# Substitutions in a minibinder against a RepB C-terminal domain-containing protein

## The starting design and how it sits

The starting design is a helical minibinder of 94 residues that lays its first and fourth helices against the target, the Lactococcus lactis RepB C-terminal domain-containing protein. The target sequence used here may represent a single domain of that protein. All structures and effects on binding are computed predictions, and none has been measured.

Target sequence: MKSKYTTLLLENMLLSPFEMQDTKIMAGLQVHVYPLYDELKELRGLNSVKDHLSYVASRREEYSEHNIARYLKKAIEQYLPTVKRQDLNHE

Starting binder sequence: SLAEILEVMKALMRTLKRMEKKPGLDMGLVKEAIDLFNKARGMMNDEQKAKLDKFGDKVKDKAGKVKSPKEVIKFAIKELKELIKVFVKDYLAQ

In silico complex, binder last:
Amino acid sequence: MKSKYTTLLLENMLLSPFEMQDTKIMAGLQVHVYPLYDELKELRGLNSVKDHLSYVASRREEYSEHNIARYLKKAIEQYLPTVKRQDLNHE
Amino acid sequence: SLAEILEVMKALMRTLKRMEKKPGLDMGLVKEAIDLFNKARGMMNDEQKAKLDKFGDKVKDKAGKVKSPKEVIKFAIKELKELIKVFVKDYLAQ
């Protein structure tokens, strides 16, 4: 279950090695989170994915959600519509 | 193990970020950071210790060059992020 996003999550300390052993967490990331970051990558490029992950990592301790897959899903779901709205406004 | 090393390095990063956010220099957090550095070091083989010690030496050198504790803390956070990338690479390669 290694992917470029998994590496970025480990590097940003959003995902721990112990969480990597949790098949439910990794499935949640793969099914619900990574496709949304693929979408951000297609819209704005890999640097935008790195920037968003760094941002959500900086805010991580402000939120009580223990499941990293649910945390990231919520974060990217809130961000993606703003990116799409900006693109529509610049047509 | 690399997993345990990374967990201790995560705790160290958290401590450094707490130091960055607090006004002044919290000596309790400084002591905690030193304790976590030493805990990580105790889990490492010689090659890993050399990389960690290089990180420690860079932070000491920065502390001798600038007067602001916050500049030193920000530098340490930056350098630790790079060190974590190295250990993440090794962890994923095993």

On binder helix 1, A3 and L6 rest against target P17, while E7 hydrogen-bonds to target S16 and touches target F18. Binder K10 and M13 both meet the target's own M13, and binder R14 forms a salt bridge with target E61.

On helix 4, I84 also contacts target M13, K85 lies against target E11, and V88 spans target L10 and E11. Near the binder's C-terminus, Y91 leans on target P17 and L92 sits among target K2, T7, L10 and M20. Each mutant is built on and compared with the current lead, initially the starting design.

## The helix 4 face

L92->A in the binder likely gives a far poorer binder than the starting design. Leucine reaches target K2, T7, L10 and M20, whereas the alanine mutant cannot be placed reliably on the target. A methyl group presumably covers too little of this partly nonpolar patch to hold the end of helix 4 in place.

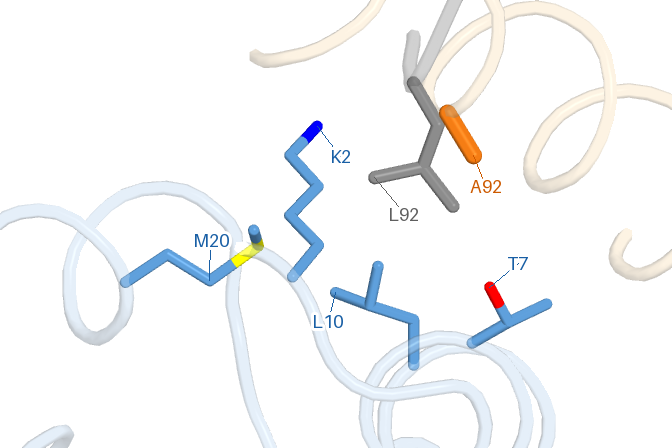
Binder L92->A beside target K2, T7, L10 and M20, with the old side chain in gray, the new one in orange and target residues in blue. Only one of the repeated predictions is pictured each time, with dashes for its possible hydrogen bonds; the text counts only contacts that most of the models share.

For the mutant combining K85->H and Y91->F, we would expect binding to be weaker than the starting design's. The original residues contact target E11 and P17, respectively, and the mutant has no dependable binding geometry. Histidine is shorter than lysine and mostly uncharged, which may suit the acidic E11 less well, while phenylalanine lacks the tyrosine hydroxyl. Either change, or both, could be responsible.

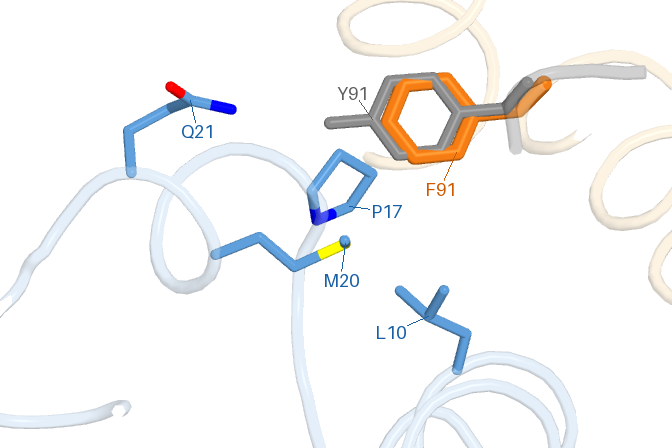
Binder Y91->F with target L10, P17, M20 and Q21.

When L92->D is modeled, the complex is destabilized relative to the starting design. The leucine's packing again gives way to an uncertain placement. Aspartate is short and costly to remove from water, so it is probably a poor partner for target L10 and M20, although the predicted penalty is smaller than for alanine.

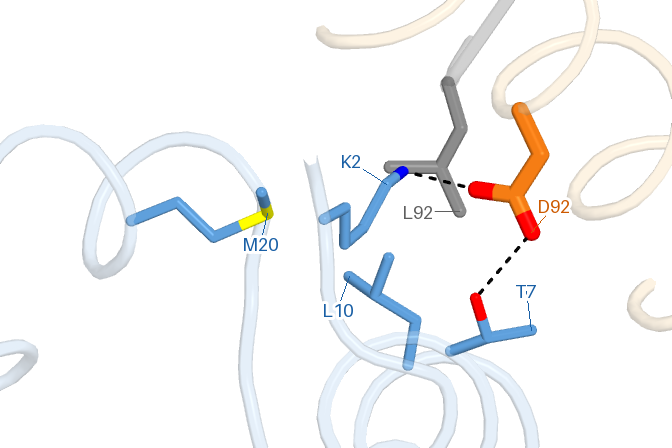
Binder L92->D with target K2, T7, L10 and M20.

It seems from the prediction that the I84->V mutant binds the target more strongly than the starting design. Isoleucine touches target M13, and valine retains that contact while also meeting target E11. Both are nonpolar and β-branched, but valine is one carbon smaller and may let helix 4 settle more closely against the target. This mutant becomes the current lead.

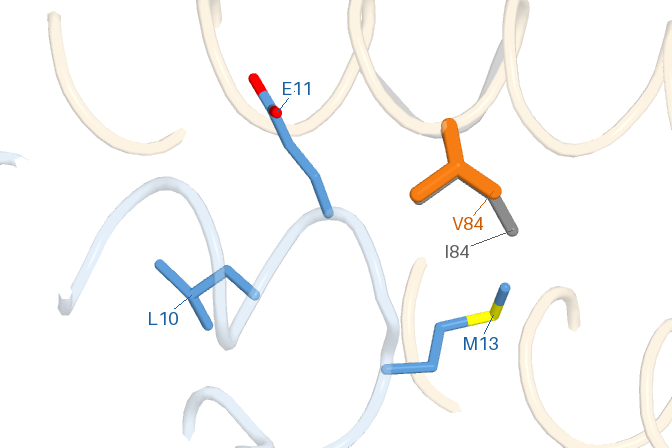
Binder I84->V with target L10, E11 and M13.

With L92->A added to the V84 background, the binder is predicted to underperform the current lead. Here leucine contacts target K2, T7 and L10, and alanine keeps no consistent hold on the target. A penalty in both backgrounds suggests that position 92 needs enough nonpolar bulk to reach across the interface.

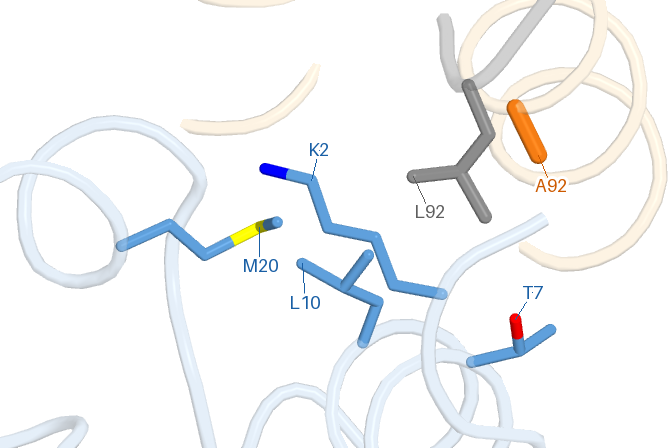
Binder L92->A in the V84 background, with target K2, T7, L10 and M20.

Together, K85->Y and L92->Q likely make a much poorer binder than the current lead. In the lead, K85 lies against target E11 and L92 against target K2, T7 and L10, but the mutant's position is unresolved. Tyrosine removes a positive charge beside a glutamate, and glutamine puts a polar amide where leucine packs. The latter fits the other losses at position 92, though its share cannot be separated here.

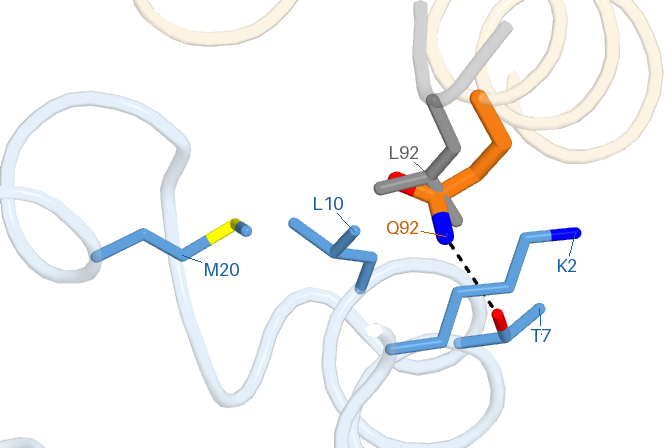
Binder L92->Q with target K2, T7, L10 and M20.

## Both helices around target M13 to F18

For the mutant carrying A3->E and E7->P, weaker binding is expected than for the current lead. Glutamate at position 3 still touches target P17, but proline gives up the hydrogen bond to target S16 and the contact with target F18. Elsewhere, binder L2 reaches target P17, binder L6 reaches target M13, and binder K10 hydrogen-bonds to that methionine's backbone. These gains do not compensate. Proline lacks a backbone amide hydrogen and may distort helix 1, although a cost from the new charge at position 3 is also possible.

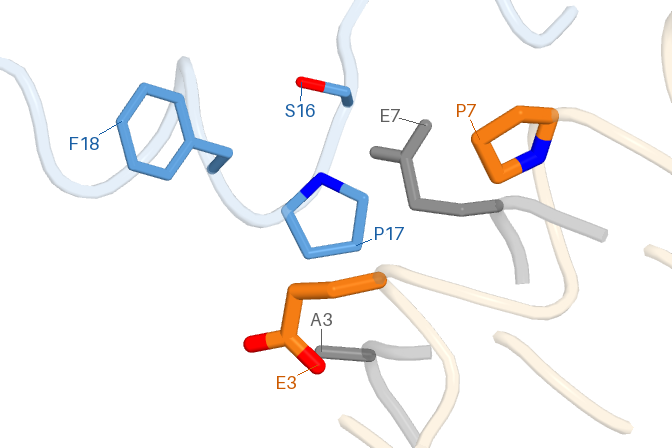
Binder A3->E and E7->P with target S16, P17 and F18.

When K81->L and V84->I are modeled together, the complex is greatly destabilized. In the current lead, K81 hydrogen-bonds to target S54 and V84 contacts target E11 and M13; no trustworthy arrangement emerges for the mutant. A leucine side chain cannot form that hydrogen bond, and isoleucine reverses a favorable substitution, so both may contribute.

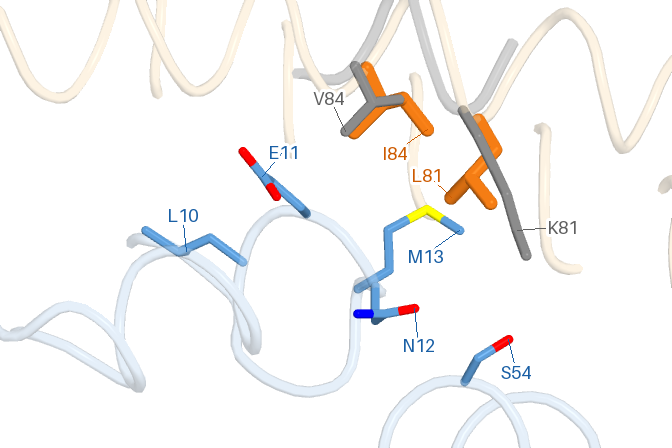
Binder K81->L and V84->I with target L10, E11, N12, M13 and S54.

The K10->Y mutant seems, as modeled, to bind about as strongly as the current lead. Lysine rests on target M13, whereas tyrosine covers target M13, S16 and P17 and hydrogen-bonds to the backbone of target L10 and L15. Meanwhile, binder E7 loses its contact with target F18, and binder R14 loses its packing and salt bridge with target E61. The local gains plausibly cancel against these losses, and K10 is retained.

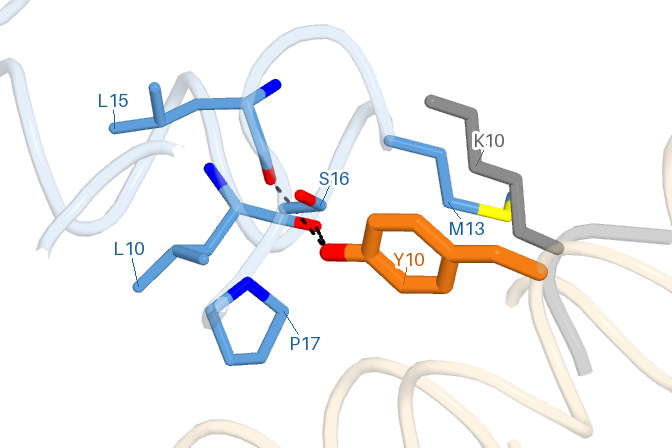
Binder K10->Y with target L10, M13, L15, S16 and P17.

As long as K10->V and V84->I are both included, the binder is expected to fall far short of the current lead. Both original residues contact target M13, with V84 also touching target E11, and the mutant adopts no well-defined binding mode. Valine at position 10 has less reach than lysine and is less suited to a helix, which may compound the cost of restoring I84.

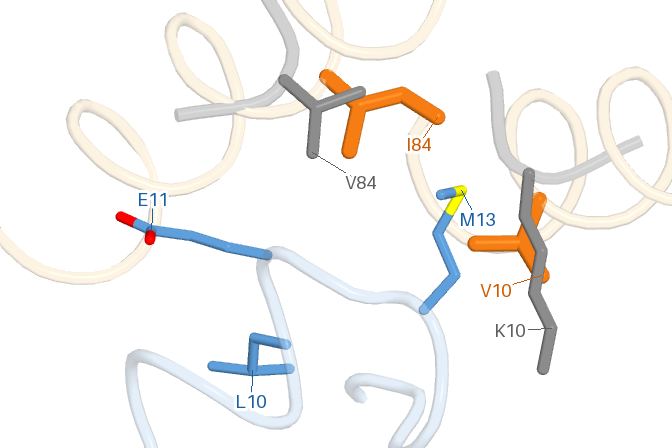
Binder K10->V and V84->I with target L10, E11 and M13.

## Helix 1, from target S16 to the A57–E62 stretch

E7->G with M13->N in the binder likely yields a far better binder than the current lead. Glycine gives up the glutamate's contacts with target S16 and F18 and makes no lasting ones of its own. Asparagine, like the methionine it replaces, touches target M13. Farther along the helix, binder K17 gains a hydrogen bond to the backbone of target A57 and a contact with target E61.

The contacts at the substituted positions do not explain so large a gain. One possibility is that the smaller side chains let helix 1 reseat, bringing K17 into range. Neither substitution is tested alone, and both are carried forward with V84 as the current lead.

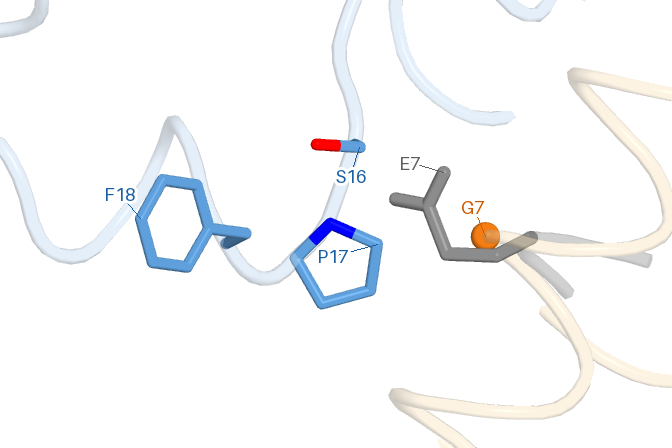
Binder E7->G with target S16, P17 and F18.

For the K17->R mutant, we would expect binding to be stronger than the current lead's. Arginine exchanges the lysine's contacts with target A57 and E61 for packing against target S58, and binder L80 on helix 4 now meets target M13. The substitution keeps a positive charge near an acidic stretch of the target while offering a broader, flatter end group. The benefit may come partly from the added burial of target M13. R17 joins the current lead.

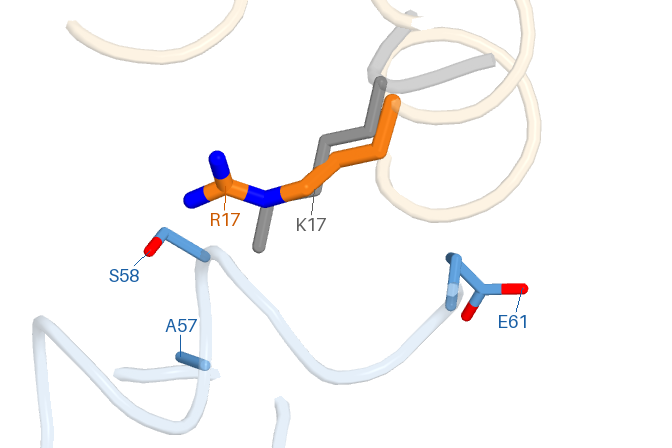
Binder K17->R with target A57, S58 and E61.

## Target P17 and the edges of the interface

When L6->Y is modeled, the complex is strongly destabilized relative to the current lead. Leucine touches target P17, while tyrosine spreads across target L10, M13, S16 and P17 and hydrogen-bonds to the backbone of target L10 and L15. However, the lead's salt bridge between binder K10 and target E19 disappears, as does the contact of binder L80 with target M13. The ring may act as a wedge, making contacts of its own while disturbing the fit around it.

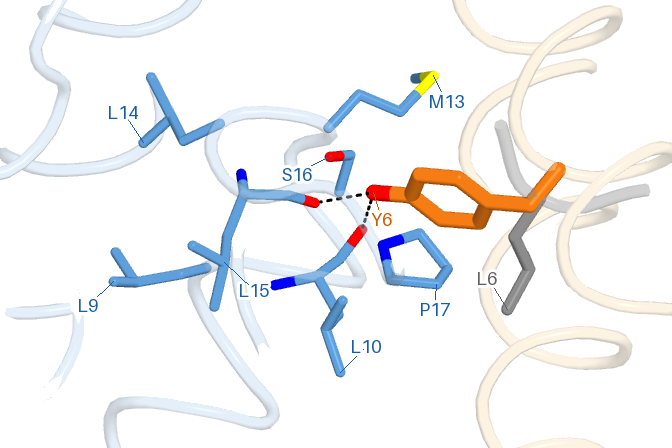
Binder L6->Y with target L10, M13, L15, S16, P17 and their neighbors.

The mutant with L6->F and K85->R appears in the prediction to bind much less strongly than the current lead. Phenylalanine extends the leucine's contact with target P17 to target L10, M13 and S16, and arginine stays against target E11 as lysine does. Binder A3 gains target F18 and binder Y91 gains target M20, but L80 again leaves target M13. The resemblance to L6->Y suggests that aromatic bulk at position 6 is the difficulty, though an effect of R85 is not excluded.

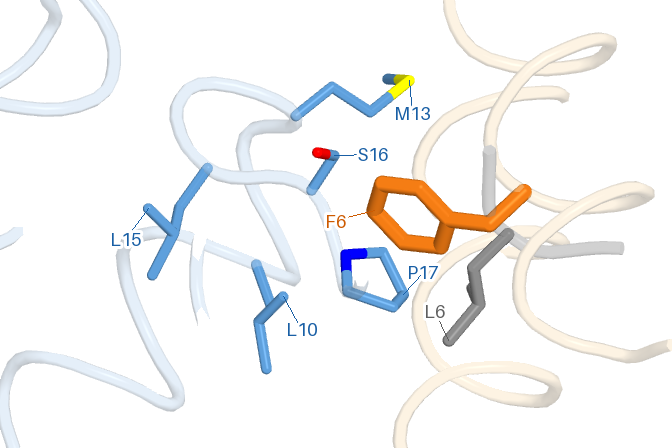
Binder L6->F with target L10, M13, L15, S16 and P17.

With L92->F included, the binder is predicted to track the current lead closely. Leucine contacts target T7 and L10 in this background, and phenylalanine keeps both while adding target K2. This site near the end of the helix seems to accept either large nonpolar side chain, with no clear reward for the extra size. L92 is retained.

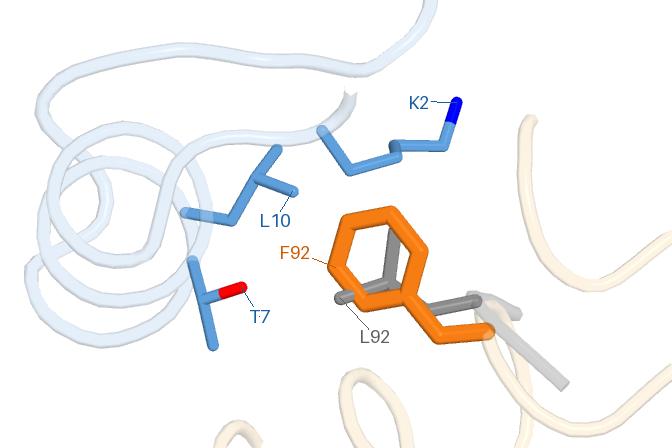
Binder L92->F with target K2, T7 and L10.

Y91->V likely produces a far poorer binder than the current lead. Tyrosine lies against target P17, whereas valine only grazes target M20. Binder A3 picks up target F18, but binder L80 loses target M13. Aromatic rings pack well against proline, and valine is probably too short to provide the same support.

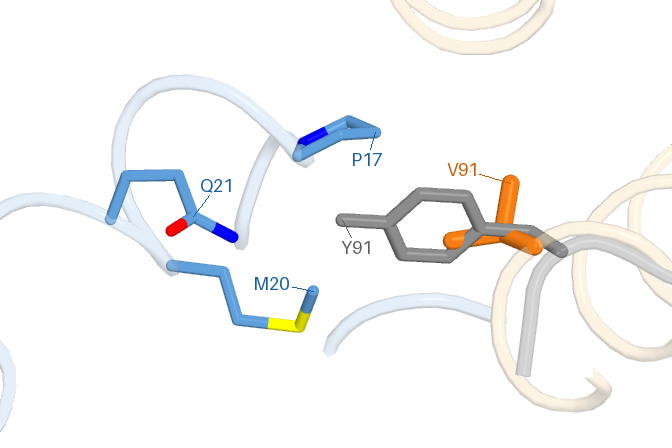
Binder Y91->V with target P17, M20 and Q21.

For the K21->R mutant, binding is expected to be on par with the current lead's. Lysine lies against target E62 and forms a salt bridge with it, while arginine keeps only the packing. An ion pair at the edge of an interface competes with water, which may explain why its loss matters little. K21 is retained.

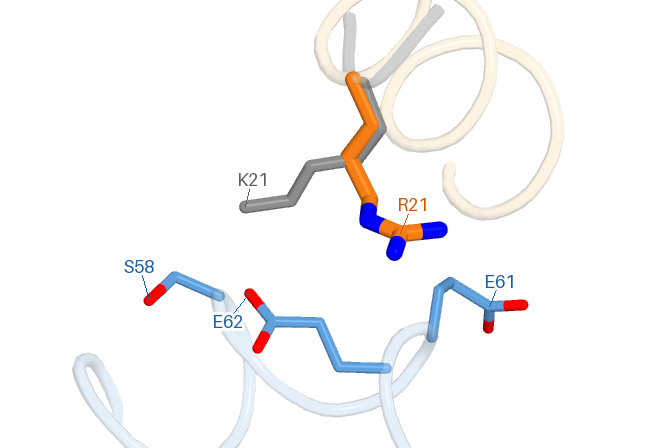
Binder K21->R with target S58, E61 and E62.

## The interface as a whole

The best design in the series carries E7->G, M13->N, K17->R and I84->V. It is predicted to bind far better than the starting design, and its interface is modeled with confidence.

Final binder sequence: SLAEILGVMKALNRTLRRMEKKPGLDMGLVKEAIDLFNKARGMMNDEQKAKLDKFGDKVKDKAGKVKSPKEVIKFAIKELKELVKVFVKDYLAQ

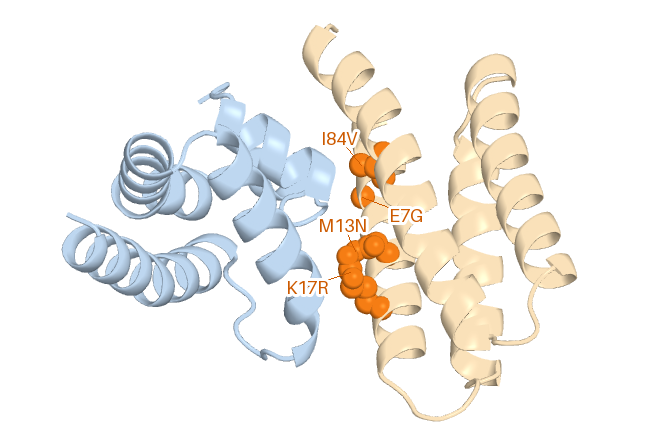
The whole final complex, with the target in pale blue, the binder in pale orange and the side chains that differ from the start as orange spheres.

The predictions favor a binder that fits closely around target L10, M13 and P17. On helix 4, this means valine in preference to isoleucine at 84, tyrosine at 91 against target P17, and a large nonpolar residue, leucine or phenylalanine, at 92. Binder L80 and V88 add nonpolar packing, though neither is varied. Binder K81, which hydrogen-bonds to target N12 in the final complex, and K85, beside target E11, are changed only alongside other residues, so their individual importance is uncertain.

On helix 1, the predictions favor leucine at 6, the pairing of G7 with N13, and arginine over lysine at 17. Position 10 accepts tyrosine in an earlier lead, while the retained lysine forms a salt bridge with target E19. Basic side chains at 14, 17 and 21 face target E61, S58 and E62, respectively, with lysine and arginine about equivalent at 21.

The predictions argue against small or acidic residues at 92, valine at 91, aromatic rings at 6 and, less certainly, proline at 7. They favor side chains sized to let both helices sit on the target together, even where a larger residue would make more local contacts.